The most distinctive residue of this site is a glutamate set among arginines, a single acidic point on a largely basic surface that both antibody chains reach. The target is a PPOX class F420-dependent oxidoreductase from Micrococcales, and the binder is an antibody Fv. Structures and outcomes alike were computed, with each design judged by how its predicted interface scored; nothing here was measured, and whether any design binds is unknown.

Target: MRHELAEKADHEYVSLTTYRRTGEPVATPVWMVRDGDRLLVTTGGASGKVKRLRHTPRVSLAGCDARGRVAPDEVPATAHAVVDASPETRERLDAALKAKYGMKYRLLRLGRRKDAASVALVITDPEH

Starting design: VH: QVQLVQSGAEVKKPGASVKVSCKASGYDILAMPMHWVRQAPGQGLEWMGYIDPDSGTAEYNQKFKDRVTMTRDTSTSTVYMELSSLRSEDTAVYYCARPDLTESGLAYWGQGTLVTVSS VL: DVVMTQSPLSLPVTLGQPASISCRSSQSLLDDDGDTLLHWFQQRPGQSPRRLIYKVSNRASGVPDRFSGSGSGTDFTLKISRVEAEDVGVYYCSQSVQLPKTFGGGTKVEIK

The predicted pose of the binder on its target:
């Protein structure tokens, strides 16, 4: 995995941009963790991100604040994202989120009671 | 300091082809799609399509899909639009444009390339 | 295709006075994320288009606050609260809810 992509997991929040079929960007702040040679994100299985990734797996990542605001000097990274619903990836993602975000992640899970509705986004270098 | 710099004006005869270039700087061209929009003299704006520079795939306006081809060269950060079987009504200024990272709409535009088709 | 209809086609305005431009779409511009994908562009004489407003009411960076957008459903309005000499040009509405992306026919603003 390229250094400029791997370093995005060092941020507390990352602005994840997915694209509409029209080519329009949609940016949302996410939590992101590193898992070896890939990055992982938790999201809802019926989310707009998942719908858009079905036709456009290219994504852009930029470190941001909790409101999704990106600093002027932040350099975005381009990546490829795949939806992964497997229990194995969910278990790895859950463990990594607990390790990185601690109590914040535990509080998020209390507000989220439908585990079957969550999927992982597996983020790797661009397929180019 | 995103910049989109297009190739110069062209004069073509009917039936010929034209290939307009758009060189991008100030960002990674793989990050954003590149759109093409044209404007006939004294007329409004017409969307032609976009290319995803990462995959090289494109979405074309059906009006042009048999005559337009969009390509890119990632090593030179350049996107191309080629329009074939030119007609006099293809006389227009051709713009490349891209969206912003997090906002909607075409935020950055090239300077435009005049293509004149005359017999 | 989504048809975008602007009125008026020509809008002479006295300096310092307000201007209002109407845009109507042939169908809703609401996407499945709850955003309304209606945008406004300004084209000054001899220049490339410039994004003014995105998603109905959001001013693009560097756009003066005398520009505002409003509307919902299929009816949208661009307002200039006090027209300045530099506002001369053609204004276009545009939709990006579906392909092909389409533009209105334009409204020419000029100082009378």
């Amino acid at each position: 995995m390229r250094h400029e992509l791997a370093e995005k997991a060092d941020h507390e929040y990352v602005s994840l941009t997915t694209y509409r079929r029209t080519g329009e960007p949609v940016a949302t702040p996410v939590w992101m963790v590193r898992d070896g040679d890939r990055l992982l994100v938790t999201t809802g299985g019926a989310s707009g991100k998942v719908k858009r990734l079905r036709h456009t797996p290219r994504v852009s990542l930029a470190g941001c604040d909790a409101r999704g605001r990106v600093a002027p000097d932040e350099v975005p990274a381009t990546a490829h994202a795949v939806v992964d619903a497997s229990p194995e990836t969910r278990e790895r993602l859950d463990a990594a989120l607990k390790a990185k975000y601690g109590m914040k992640y535990r509080l998020l899970r209390l507000g989220r009671r439908k585990d079957a509705a969550s999927v992982a986004l597996v983020i790797t270098d661009p397929e180019h | 300091q995103v910049q989109l710099v297009q190739s110069g004006a062209e004069v073509k005869k009917p039936g010929a082809s034209v290939k307009v270039s758009c060189k991008a700087s100030g960002y990674d061209i793989l990050a954003m799609p590149m759109h093409w929009v044209r404007q006939a003299p004294g007329q409004g704006l017409e969307w032609m399509g976009y290319i995803d520079p990462d995959s090289g795939t494109a979405e074309y306006n059906q009006k042009f899909k048999d005559r337009v081809t969009m390509t890119r060269d990632t090593s030179t950060s350049t996107v191309y639009m080629e329009l074939s079987s030119l007609r006099s009504e293809d006389t227009a200024v051709y713009y490349c444009a891209r969206p912003d990272l997090t906002e909607s709409g075409l935020a950055y535009w090239g300077q435009g390339t005049l293509v004149t088709v005359s017999s | 295709d989504v048809v975008m209809t602007q009125s008026p086609l020509s809008l002479p305005v006295t300096l310092g006075q307000p201007a209002s431009i109407s845009c109507r779409s042939s169908q809703s511009l609401l996407d499945d994320d709850g955003d309304t994908l209606l945008h406004w562009f300004q084209q000054r004489p001899g220049q490339s288009p410039r994004r003014l407003i995105y998603k109905v009411s959001n001013r693009a960076s560097g756009v003066p606050d005398r520009f505002s957008g409003s509307g919902s459903g299929t009816d949208f309005t661009l307002k200039i609260s006090r027209v300045e000499a530099e506002d001369v040009g053609v204004y276009y509405c545009s939709q990006s809810v579906q392909l092909p992306k389409t533009f209105g026919g334009g409204t020419k603003v000029e100082i009378k």

Binder residues carry the prefix H: or L:, target residues carry none, and numbering runs sequentially along each chain. The glutamate is E24. In the starting design the backbone of H:G105 hydrogen-bonded to it, L:K101 formed a salt bridge with it, and L:S96 packed against it. Around it lay R20, R21, R52 and R58. L:D31, L:D33 and L:D35 paired with R20, L:D33 also reached R52, and H:D52 paired with R58. Less polar contacts filled in the rest: H:P99 on P25, H:L101 on P76, and H:Y50 over R21, T22 and G23.

Design 1: H:P99->T + L:L37->E + L:P100->S

These three mutations were predicted to be strongly deleterious together, and the best design so far stayed as it was. H:P99, in CDR-H3, had packed on P25, and L:L37, in CDR-L1, had packed on R20. L:P100, in CDR-L3, had no steady contact. The new complex was not placed with confidence, so its contacts cannot be read. One inference is that swapping two nonpolar side chains for polar ones weakened the packing, but the three changes cannot be separated.

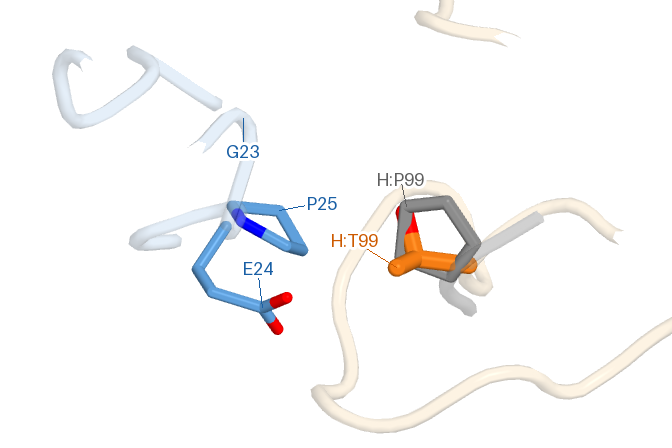
The H:P99->T mutation near target residues G23, E24 and P25, with the old side chain in gray, the new one in orange and the target's residues in blue. In every panel, a dashed line is a polar contact in that particular model; the text follows the consensus of the predictions, so the two can differ.

Design 2: H:G105->R

The modelled interface deteriorated sharply with this mutation, which was not kept. H:G105 sits in CDR-H3, where its backbone hydrogen-bonded to E24. Arginine could in principle have offered E24 an opposite charge, yet the prediction gave no reliable placement for the mutant. The likely reason is size: a long side chain was added where there had been none, right beside a close backbone contact.

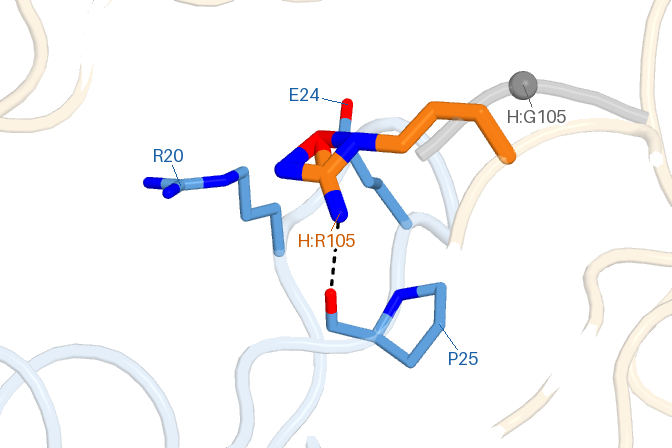
The H:G105->R mutation, drawn with target residues R20, E24 and P25.

Design 3: H:D52->S

This mutation was predicted to be neutral, and the best design so far was left unchanged. H:D52, in CDR-H2, had packed on R58 and formed a salt bridge with it. Serine kept only a hydrogen bond to R58, while nearby H:D54 picked up a salt bridge to the same arginine. A hydrogen bond from H:T74 to H128 disappeared. The inference is that a second acid close by can meet the charge of R58 when position 52 gives it up.

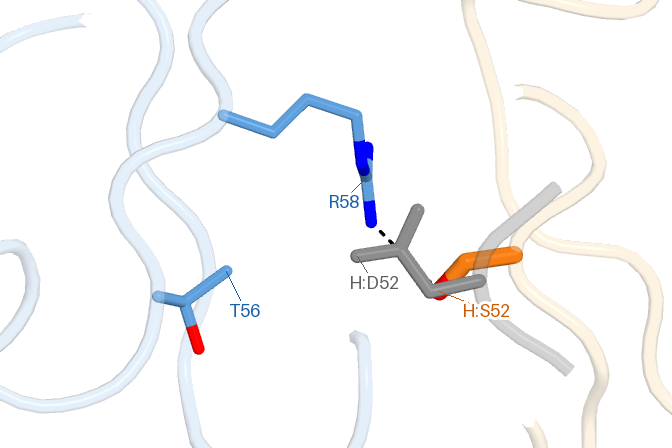
The H:D52->S mutation, shown with target residues T56 and R58.

Design 4: H:L101->F + H:G105->S + L:D32->F

A large predicted loss followed this combination, and none of it was carried forward. Before the change, H:L101 packed on P76, the backbone of H:G105 bonded to E24, and L:D32, in CDR-L1, made slight contact with K51. Afterwards no dependable arrangement was predicted. Replacing L:D32 removed a negative charge near a lysine, which may have hurt, but the other two mutations touched established contacts as well. The blame cannot be assigned.

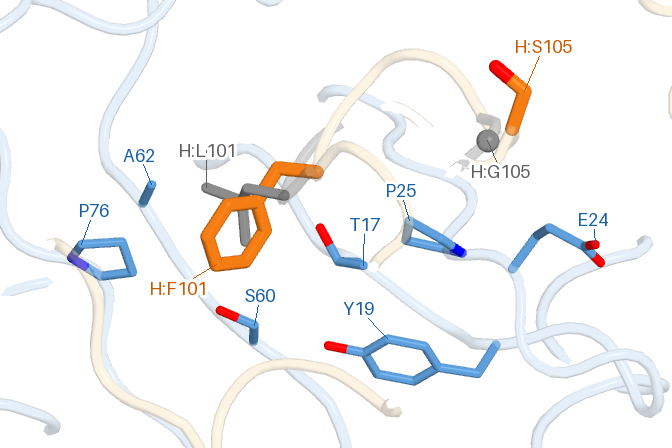
The H:L101->F and H:G105->S mutations among target residues T17, Y19, E24, P25, S60, A62 and P76.

Design 5: L:K101->R

Here the prediction was beneficial, and the mutation was carried forward. L:K101, in CDR-L3, had packed on T22 and E24 and formed a salt bridge with E24. Arginine kept all of that and added a side-chain hydrogen bond to the backbone of T22. L:D31 also came to pack on R20 and L:L99 on R21, while the H:T74 bond to H128 was lost. Arginine has the same charge as lysine but more capacity for hydrogen bonding, which probably suited this spot.

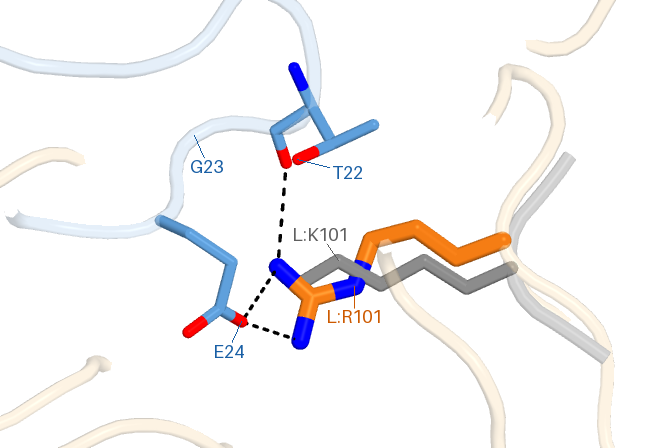
The L:K101->R mutation beside target residues T22, G23 and E24.

Design 6: H:L30->I

Swapping one aliphatic residue for another was predicted to be harmless but no improvement, so the leucine stayed. H:L30, in CDR-H1, had packed on T78 and H128, with a backbone hydrogen bond to T78. Isoleucine kept only the packing on T78. The two side chains match in size and polarity, which may be why the lost contacts carried no clear predicted cost.

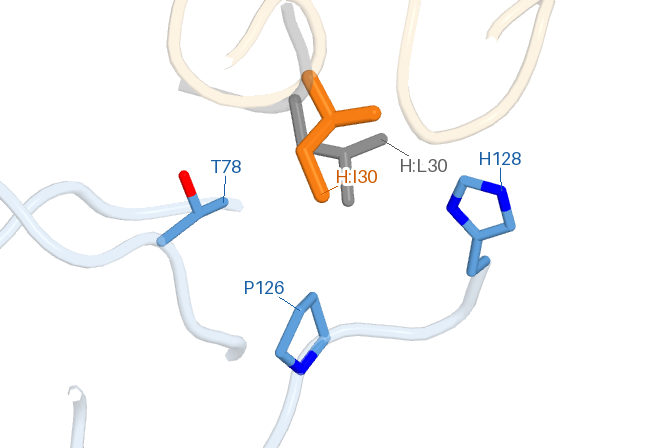
The H:L30->I mutation, with target residues T78, P126 and H128 drawn.

Design 7: H:D52->A + H:D100->M + L:V97->Q

The modelled interface improved, and all three mutations were carried forward. H:A52 still packed on R58 but could no longer form the salt bridge. H:D100, in CDR-H3, had only grazed P25, and L:V97, in CDR-L3, had only grazed T22; their replacements did the same. H:D54 gained packing on T78, and H:A31 lost a backbone hydrogen bond to it. These contacts do not account for the gain, nor do they show which mutation brought it.

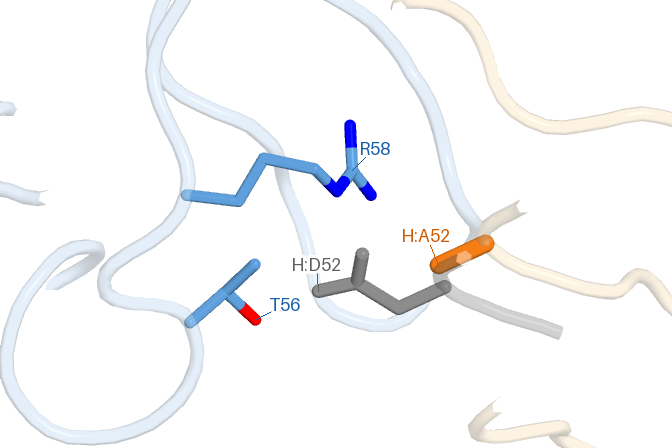
The H:D52->A mutation, shown against target residues T56 and R58.

Design 8: L:S96->R

This mutation was predicted to be severely harmful, and serine was retained. L:S96, in CDR-L3, sat tightly against the target: its backbone bonded to T22, while its side chain hydrogen-bonded to E24 and packed on it. With arginine, the prediction no longer settled on a clear interface. Opposite charge alone did not make up for the change, and the probable problem was bulk at a position held close to the surface.

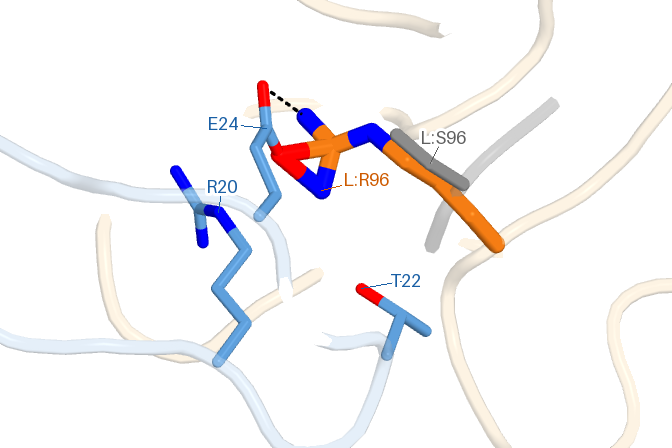
The L:S96->R mutation near target residues R20, T22 and E24.

Design 9: H:G105->P

Proline at this position brought a large predicted loss, and the best design so far kept its glycine. The backbone hydrogen bond from H:G105 to E24 was again the contact at stake, and again the mutant could not be placed reliably. Proline is uncharged and much smaller than arginine, so charge is not needed to explain the result. The simplest inference is that this position has little room for any side chain.

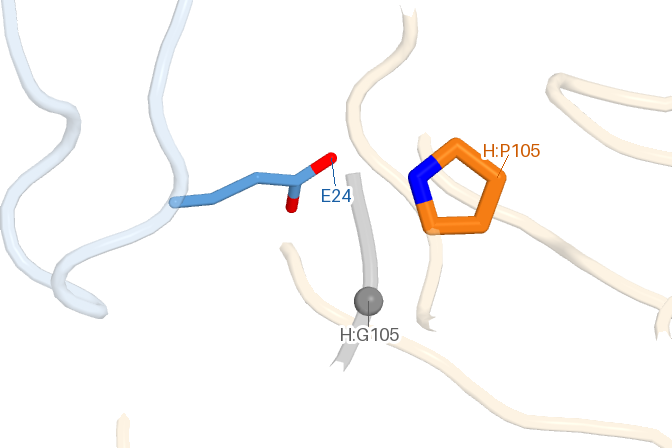
The H:G105->P mutation facing target residue E24.

Design 10: H:L101->Y

The prediction here was deleterious, though less drastically so, and leucine remained. H:L101, in CDR-H3, had packed on P76 and made a backbone hydrogen bond to T17. Tyrosine kept the packing but lost the bond. Its larger ring may have pushed the loop slightly out of place.

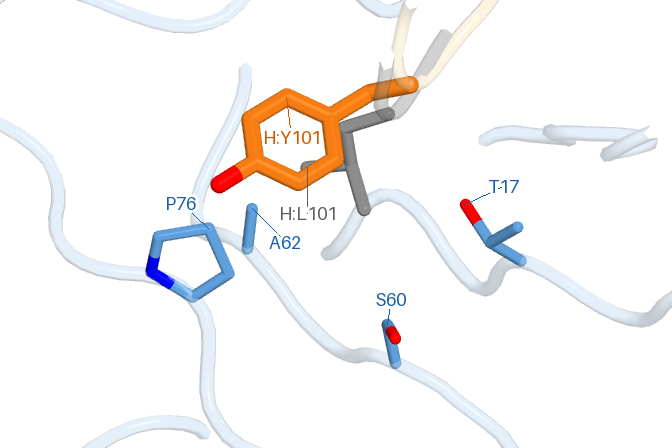
The H:L101->Y mutation among target residues T17, S60, A62 and P76.

Design 11: H:S104->D

The modelled interface deteriorated badly, and the mutation was dropped. H:S104, in CDR-H3, had made only light contact with E24 and P25. Aspartate formed a salt bridge with R20, but it also set a second negative charge close to E24. H:L101 lost its contacts with T17 and P76, and H:T102 lost its packing on A27. Repulsion from E24 is the likely cause, outweighing the new salt bridge.

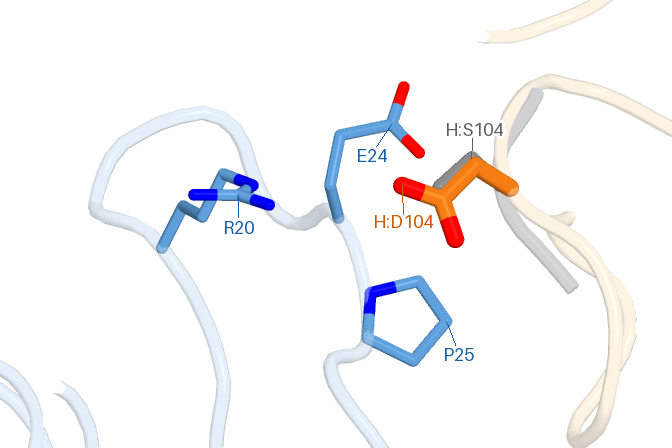
The H:S104->D mutation beside target residues R20, E24 and P25.

Design 12: H:Y50->F

Removing this hydroxyl was predicted to be neutral, and the tyrosine stayed. H:Y50, in CDR-H2, had hydrogen-bonded through its side chain to the backbone of R21 and packed on T22 and G23. Phenylalanine lost the bond but kept the packing. The aromatic ring therefore seems to matter more here than the hydroxyl.

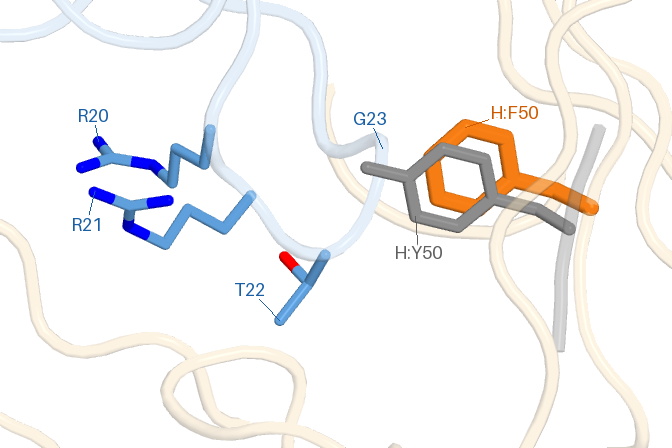
The H:Y50->F mutation over target residues R20, R21, T22 and G23.

Design 13: H:M32->G

This mutation was predicted to be beneficial and was carried forward. By this stage H:M32, in CDR-H1, made only slight contact with Y19. Glycine touched Y19 and R58 just as lightly. Little was lost with the side chain, but the contacts do not explain why the prediction improved.

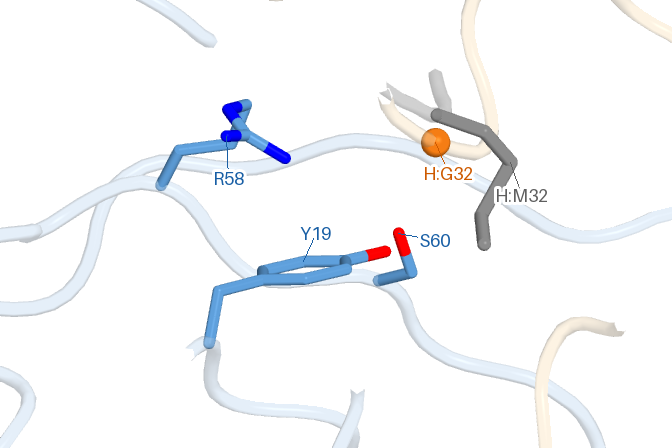
The H:M32->G mutation near target residues Y19, R58 and S60.

Design 14: L:L99->Y

A predicted loss of moderate size came with this mutation, and leucine was kept. L:L99, in CDR-L3, had packed on R21 and T22; tyrosine kept only R21. H:E59 gained a salt bridge with R21 and H:H35 packed on G23, but H:L30, H:A31 and H:D54 lost contacts with T78 or P76. The bulkier ring probably fitted less well, and the new salt bridge did not compensate.

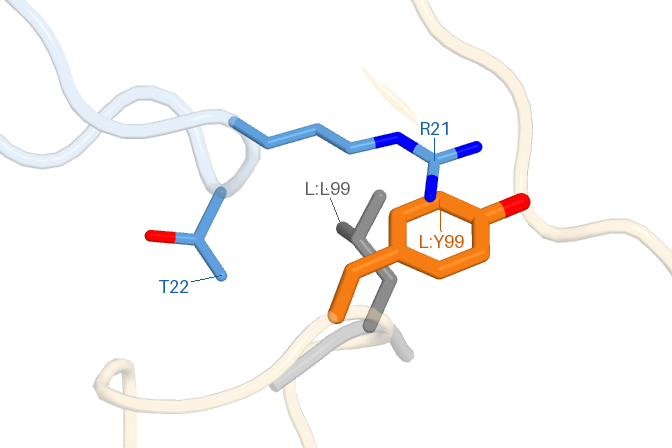
The L:L99->Y mutation with target residues R21 and T22.

Design 15: H:Y50->S + H:L101->F + L:L99->V

Together these were predicted to be strongly deleterious, and none was kept. H:S50 had no steady contact where tyrosine had bonded to R21 and packed on T22 and G23. H:F101 kept the backbone bond to T17 and packed on S60, A62 and P76, while L:V99 still packed on R21 and T22. Loss of the aromatic side chain at H:50 is the likeliest cause, though the combination does not prove it.

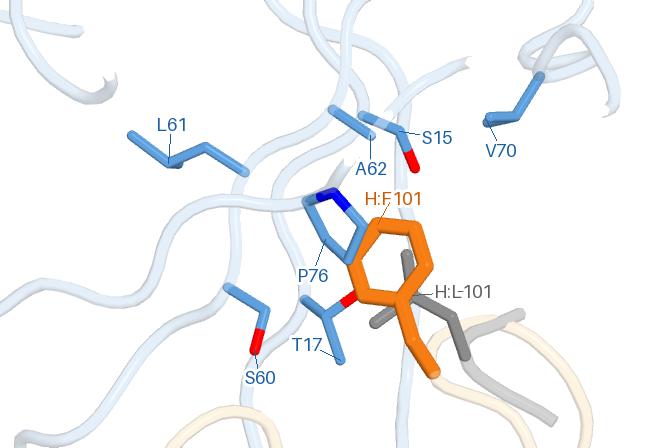
The H:L101->F mutation among target residues S15, T17, S60, L61, A62, V70 and P76.

Design 16: L:D31->E

The modelled interface improved, and the mutation was carried forward. L:D31, in CDR-L1, had packed on R20 and formed a salt bridge with it. Glutamate, one carbon longer with the same charge, kept the packing but not the salt bridge. A negative charge near R20 was preserved, yet the listed contacts leave the gain unexplained.

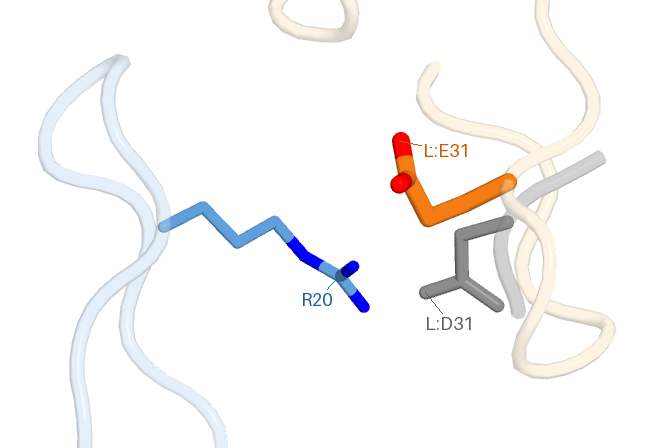
The L:D31->E mutation facing target residue R20.

The overall best

The best design overall was this last one, combining L:K101->R, H:D52->A, H:D100->M, L:V97->Q, H:M32->G and L:D31->E. Against the starting design, it showed a large predicted gain.

Final design: VH: QVQLVQSGAEVKKPGASVKVSCKASGYDILAGPMHWVRQAPGQGLEWMGYIAPDSGTAEYNQKFKDRVTMTRDTSTSTVYMELSSLRSEDTAVYYCARPMLTESGLAYWGQGTLVTVSS VL: DVVMTQSPLSLPVTLGQPASISCRSSQSLLEDDGDTLLHWFQQRPGQSPRRLIYKVSNRASGVPDRFSGSGSGTDFTLKISRVEAEDVGVYYCSQSQQLPRTFGGGTKVEIK

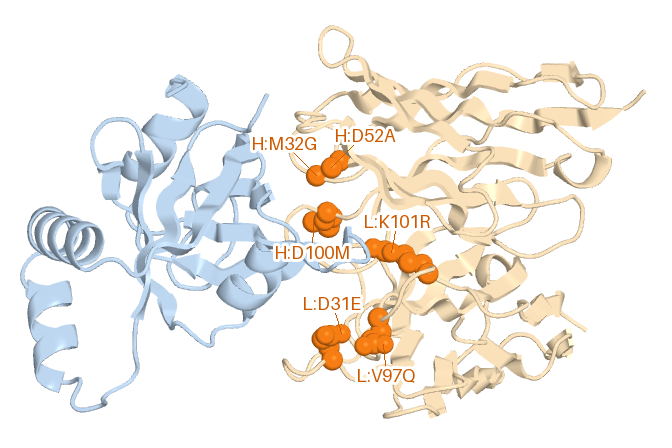
The whole final complex, with the target in pale blue, the binder in pale orange and the side chains that differ from the start as orange spheres.

What this target wants from a binder

Around E24, the predictions favor a positive side chain at L:101, arginine over lysine, with small neighbors. Glycine at H:105 and serine at L:96 are best left alone, and an added acid at H:104 is best avoided.

The arginines call for acids. L:D33 and L:D35 paired with R20 throughout and were never varied, so keeping them is the cautious choice. At L:31, glutamate was favored over aspartate. Near R58, H:D54 appears able to carry the charge, leaving H:52 free to be small.

For packing, the predictions favor an aromatic residue at H:50 and leucine at H:101 and L:99, where tyrosine was predicted to be harmful. H:L30 tolerated isoleucine, and H:32 did better without a side chain. H:P99 and L:L37 were changed only together, in a combination that fared badly, so keeping them is prudent rather than proven.